# Mutating a minibinder against a zinc-ribbon protein

The target is a zinc-ribbon domain-containing protein from Glomeromycetes, possibly just one domain of it. The site of interest combines strands, helices and loops, mixing aromatic and charged side chains.

Target sequence: MWCPYFANNRPCTLDDAKQLAYNRKGACLSEYYINNRSALLWMCDKKHRWFATFDNVKHSAHLNSWCPFCPKYKREKLCHEILTKYLGPPSLIRKPNFLKTSECPTGLEFDIYYPEYGFAIEVQGVQHEKYIKFFYNGDSNNFIKQQAQDQLKKELCKENQIALKYVWYYEDPHIVIPEHL

Starting binder: SDKRIRRALNIAIDAYNAYIYNDGDDNVLPPLYSVLRKKLKDEDDYQYGKSQFEQMLKTYKKAEAQ

Predicted starting complex, target first:
């Protein structure tokens, strides 16, 4: 397998992994790497920590995202920037009182909220679908809780006349956000 | 075999990352063990995957404390 950080046709090493992480302003926290079956502990610049093999991280780095949890964060930030250009900054209140119920007393949360315009934007990452499916394959009771929370948010928005809009991981925010406005 | 070991390792990695996606909430541990059991029906594969998952949890907690 050709290493994308080094044009030399050589096996990757722990130093290669640490360099890959450093170039992404993160770290490889593992001190031991035997082969391509070694699960390494990675950390991004937002302090998300995950295990992955080096090959999995190399593949993710090719797709402009090495941290599996950062794409939602980065896409949310991009959506926030786009919306701010059109409408100014969104509300700092992300847990309005109508999202707090006896069923969810801590309250559900919006990613981006414009109460004065009557809408909210949810930025849905690929990890959201992946981990819902992962739980579902094990025990359907666990899937019911997460799906119930997603449905509750939709119902509360409808009851409170908030248009709930989505930007999915496969969509271009520069195209979809103007269409939602 | 190597393919079975890699599959079990990848399933353990997925379980750990699902745990972190849920903010490390220990309430998701029982369902994650259920997923491991269901995906790794062979007892040896399950014990390997479970051991790797628990090692990942311990390694994460050590790194977090530092």

All structures and outcomes here are computed, and none has been checked by experiment. The 66-residue starting binder, which has no reliable pose on the target, is the first working design. Mutations are always in the binder.

## Step 1

Q: E43, in helix 3, has no defined contacts. What does E43→P do?

A: It is predicted to be neutral. The binder remains unplaced, and the working design stays.

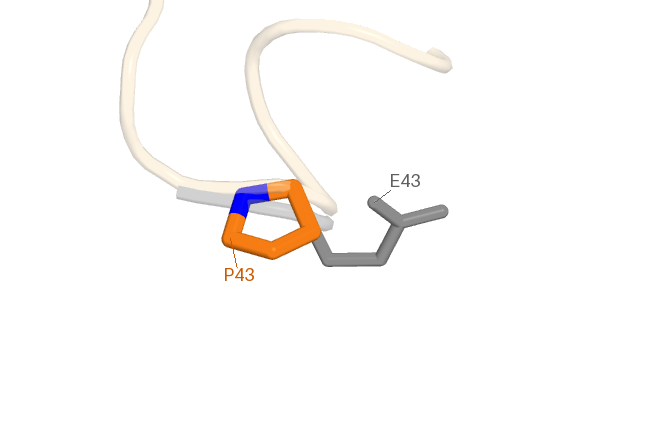
E43→P, with no target residue near enough to draw; close-ups show old side chains gray, new ones orange and target residues blue. Each close-up shows one of several predicted models, with close polar atoms joined by dashes; some don't hold up in repeat predictions, and the text doesn't count them.

## Step 2

Q: N17, in helix 1, also lacks a known partner. How does N17→L fare?

A: Predicted binding is unchanged. Leucine yields no dependable pose either and is dropped.

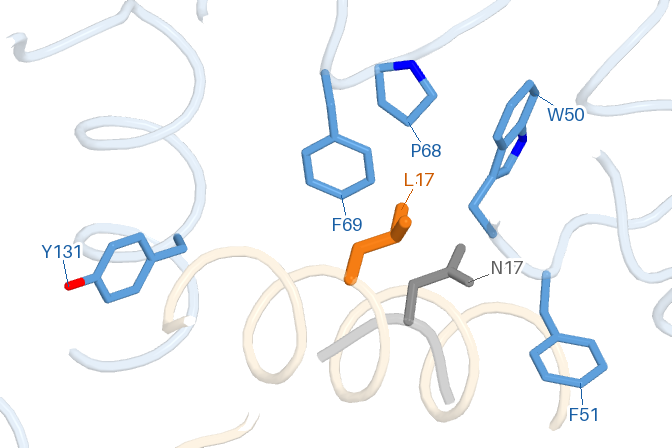
N17→L near target W50, F51, F69 and Y131.

## Step 3

Q: What about I11→V, at another unplaced helix 1 residue?

A: This is predicted to be neutral and is not kept. Valine only grazes target F134.

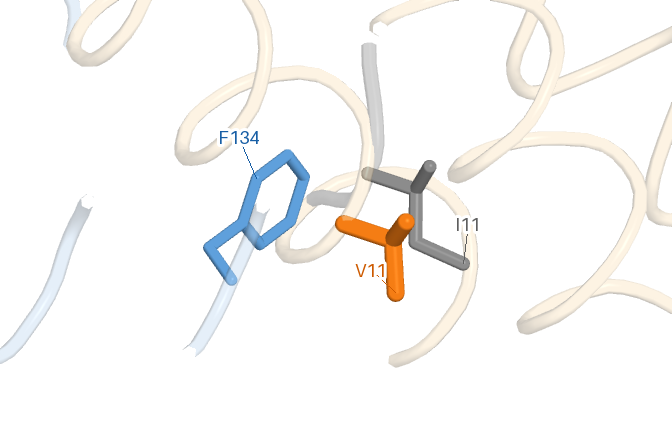
I11→V beside target F134.

## Step 4

Q: Neither I11 nor helix 3's E64 has established contacts. What follows from I11→E + E64→P?

A: The pair is predicted to be deleterious and is discarded. No trustworthy pose emerges. Proline may disturb the helix, but either mutation could be responsible.

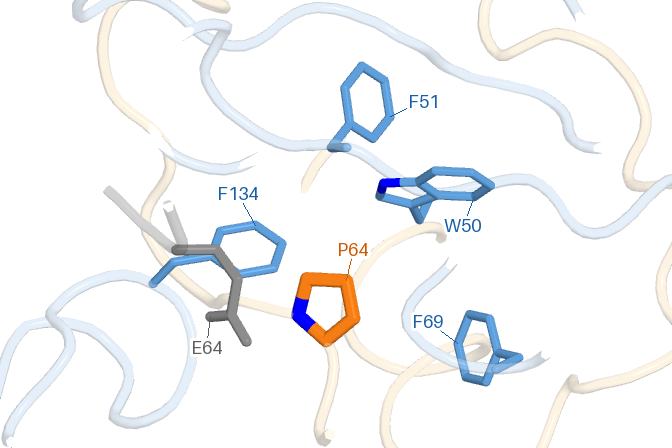
E64→P with target W50, F51, F69 and F134, the old binder overlaid on the new pose.

## Step 5

Q: I20, in helix 1, has no settled contacts. What does I20→Y do?

A: The binder is predicted to bind more tightly and becomes the working design. Y20 rests against target H48, R49 and F69 and hydrogen-bonds to the R49 backbone, which probably helps fix a pose.

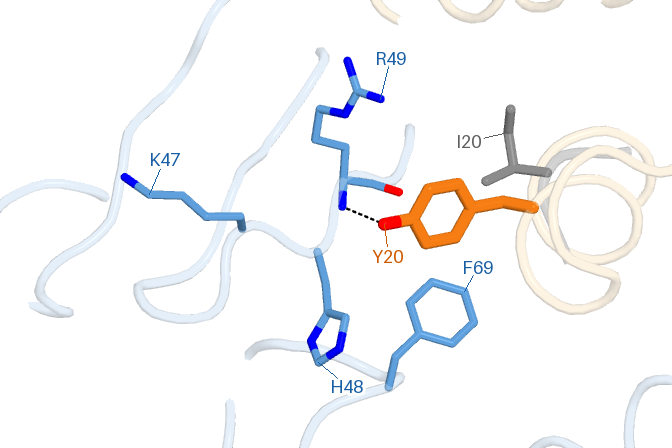
I20→Y with target H48, R49 and F69.

## Step 6

Q: A18, in helix 1, lies against target Y131. How does A18→R fare?

A: This variant is predicted to bind more weakly and is set aside. The pose shifts: R18 forms a salt bridge with target E76 but approaches the positive K72 and R94. A long, charged side chain seems ill suited to the spot by Y131.

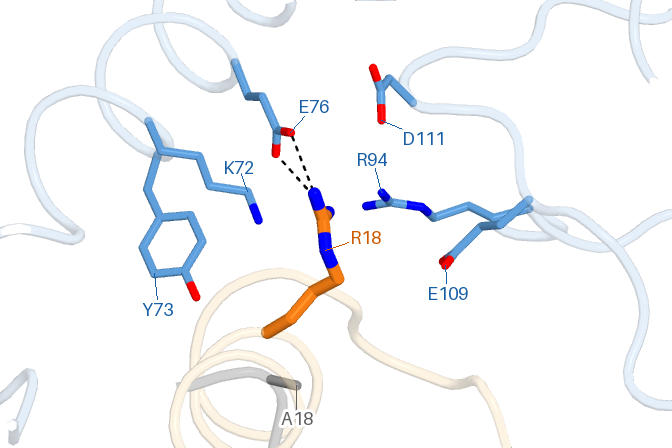
A18→R with target K72, E76 and R94, the old binder overlaid on the new pose.

## Step 7

Q: N10, in helix 1, brushes target T53 and N56. What comes of N10→D?

A: It is predicted to be beneficial and is kept. D10 merely skims N56, but binder R6 now packs against and hydrogen-bonds to target T53 and forms a salt bridge with D55. The gain may be indirect, with aspartate positioning R6 one turn away.

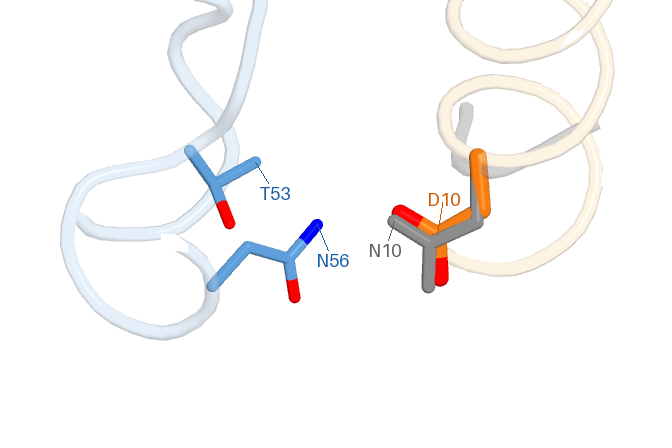
N10→D with target T53 and N56.

## Step 8

Q: N17 now hydrogen-bonds to the backbone of target F51 and contacts Y131. What does N17→L do here?

A: Predicted binding is far weaker, so N17 stays. Leucine packs against target W50, F69 and Y131 but cannot make the hydrogen bond. Binder Y21 also loses target F69 and Q127, although D25 gains a salt bridge with K145. The amide likely anchors the helix, a role hidden in step 2, when there was no pose to lose.

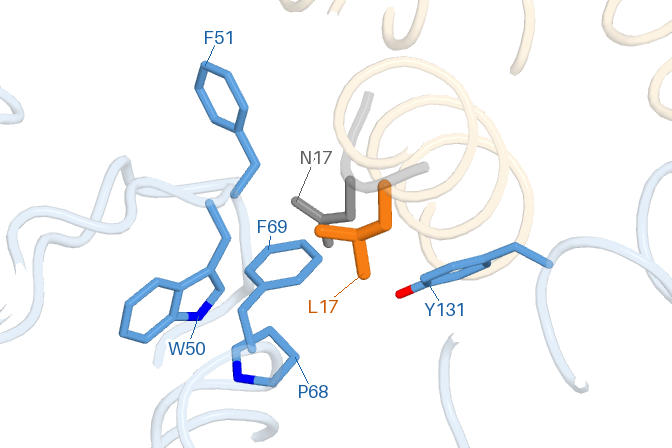
N17→L among target W50, F51, F69 and Y131.

## Step 9

Q: Y20 contacts target R49 and F69 and hydrogen-bonds to the R49 backbone. What is the effect of Y20→F?

A: The mutation is predicted to be deleterious and is rejected. Phenylalanine keeps both packing partners but loses the hydrogen bond, suggesting that a ring here benefits from its hydroxyl.

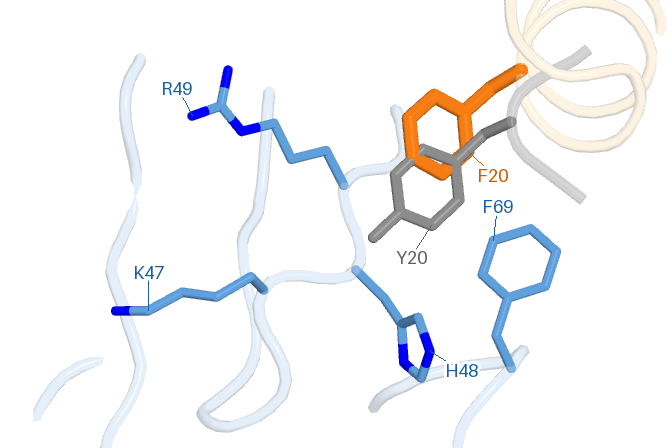
Y20→F with target R49 and F69.

## Step 10

Q: K38, in helix 2, sits against target G138. How does K38→I fare?

A: The binder is predicted to bind much more weakly, and lysine stays. I38 touches target G138 and D139, so lost packing is no explanation. Perhaps the acidic D139 prefers a positive neighbour.

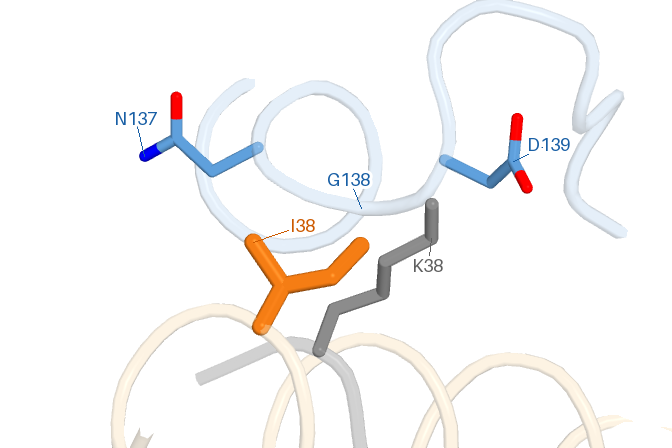
K38→I with target G138 and D139.

## Step 11

Q: In helix 1, L9 contacts target R37, while I13 contacts A39, F51 and A52. What does L9→F + I13→A do?

A: The pair is predicted to be strongly deleterious and is dropped. The binder can no longer be placed reliably. Added bulk at 9, lost hydrophobic packing at 13, or both could be the cause.

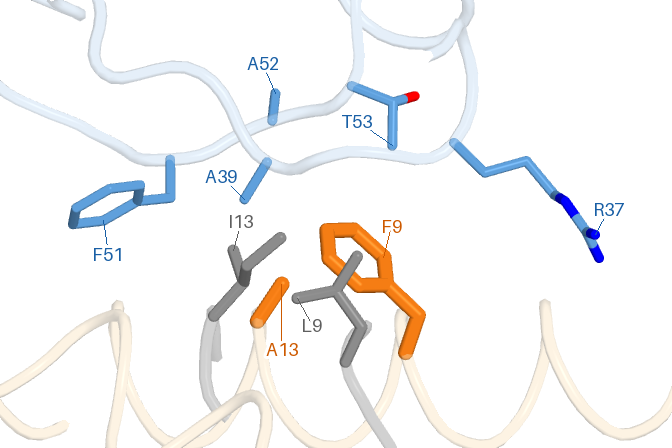
L9→F + I13→A with target R37, A39, F51 and A52.

## Step 12

Q: In helix 1, Y16 leans on target F51 and N22 grazes F135. What follows from Y16→I + N22→L?

A: Tighter binding is predicted, and both are carried forward. I16 retains F51. L22 packs against target F135, K145 and Q146, and its backbone hydrogen-bonds to K145. Binder D25 and K38 gain salt bridges to target K145 and D139, and binder M56 reaches A39, while the R6 salt bridge and some packing by I13 and Y21 disappear. Leucine's wider nonpolar contact may help, but neither mutation is tested alone.

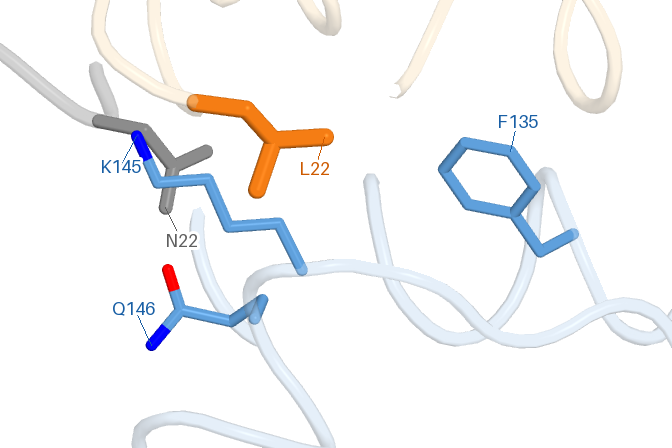
N22→L with target F135, K145 and Q146.

## Step 13

Q: P31, in helix 2, contacts target N142. What does P31→A do?

A: It is predicted to be neutral, and proline stays. Alanine only brushes target F135 and N142. Binder L32 loses target F134 and K38 loses its salt bridge, so those contacts seem dispensable here.

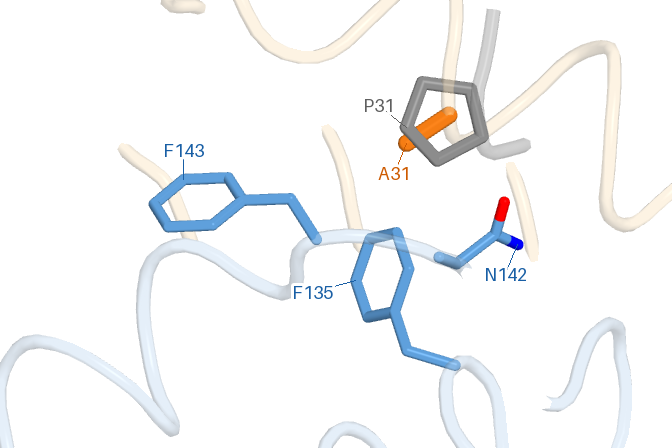
P31→A with target F135 and N142.

## Step 14

Q: S34, in helix 2, lightly touches target N142. How does S34→A fare?

A: Predicted binding holds steady, and serine is retained. Alanine just skims target G138, consistent with a peripheral position.

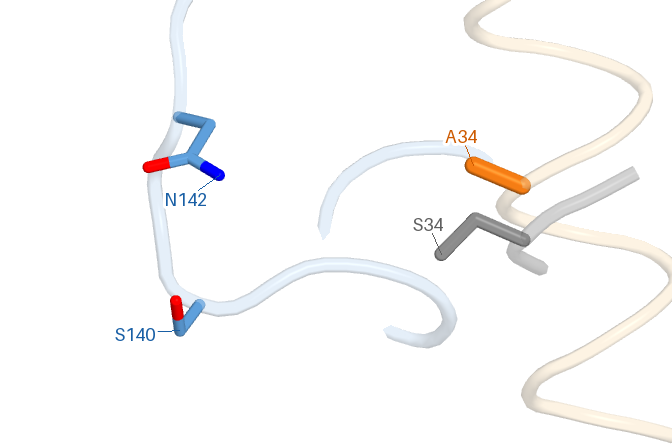
S34→A near target S140 and N142.

## Step 15

Q: A18 contacts target Y131; Y20 contacts R49 and F69 and hydrogen-bonds to the R49 backbone. What comes of A18→I + Y20→I?

A: The binder is predicted to bind more tightly and becomes the working design. I18 spans target Y131 and F134, while I20 lies against R49 and F51 without the hydrogen bond. Binder Y21 gains target F69 and Q127, and Y60 gains R49. Binder D14 loses its salt bridge to target K130, N17 loses Y131, and L22 loses F135. Better hydrophobic fit plausibly offsets these losses, though the credit cannot be divided. The hydroxyl at 20 is evidently not essential in this combination.

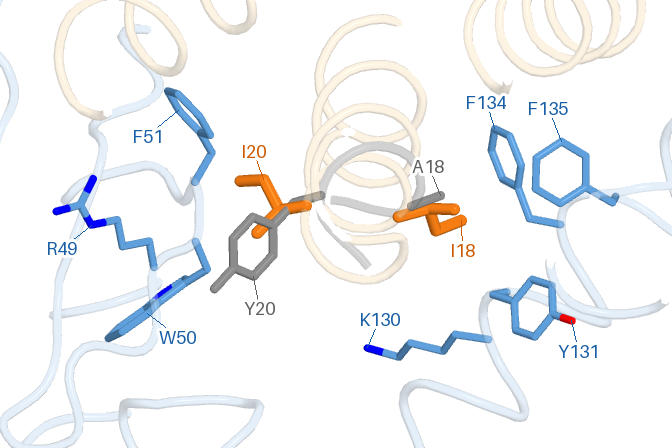
A18→I + Y20→I with target R49, F51, Y131 and F134.

## Step 16

Q: I11 now grazes target F134. What does I11→V do?

A: It is again predicted to be neutral and is not kept. Valine makes the same marginal contact, and binder V35 loses target G138 at no apparent cost.

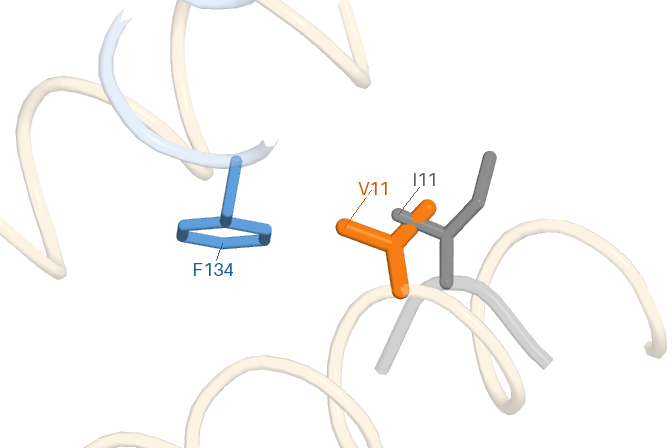
I11→V beside target F134.

## What the target wants

The best design comes from step 15 and is predicted to bind far more tightly than the start, with a confidently modelled interface. It carries N10→D + Y16→I + A18→I + N22→L, with position 20 back to isoleucine.

Final binder: SDKRIRRALDIAIDAINIYIYLDGDDNVLPPLYSVLRKKLKDEDDYQYGKSQFEQMLKTYKKAEAQ

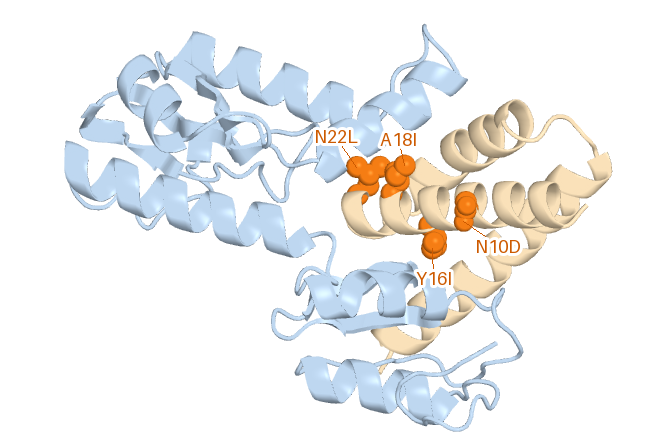
The final complex, with the target pale blue, the binder pale orange and side chains that differ from the start as orange spheres.

The predictions favor a largely hydrophobic helix 1 with a polar anchor, N17, bonded to the target F51 backbone. Binder L9 and I13 cover target R37 and A39, I16 and I20 meet F51, I18 meets Y131 and F134, and L22 meets Q146. Binder Y21 packs among target F69, Q127, H128 and Y131, hydrogen-bonding to H128. Aspartate is favored at 10, and lysine over isoleucine at 38.

The other helices add packing: binder L32 and V35 against target F134 and F135, and M56, T59 and Y60 against F51. Binder D2, D25, K62 and E64 form salt bridges with target R37, K145, E31 and R49, respectively, though their individual value is untested.

The predictions disfavor leucine at 17, arginine at 18, phenylalanine in place of tyrosine at 20, and the pairs L9→F + I13→A and I11→E + E64→P. Positions 11, 31 and 34 tolerate the smaller side chains tried, without gain.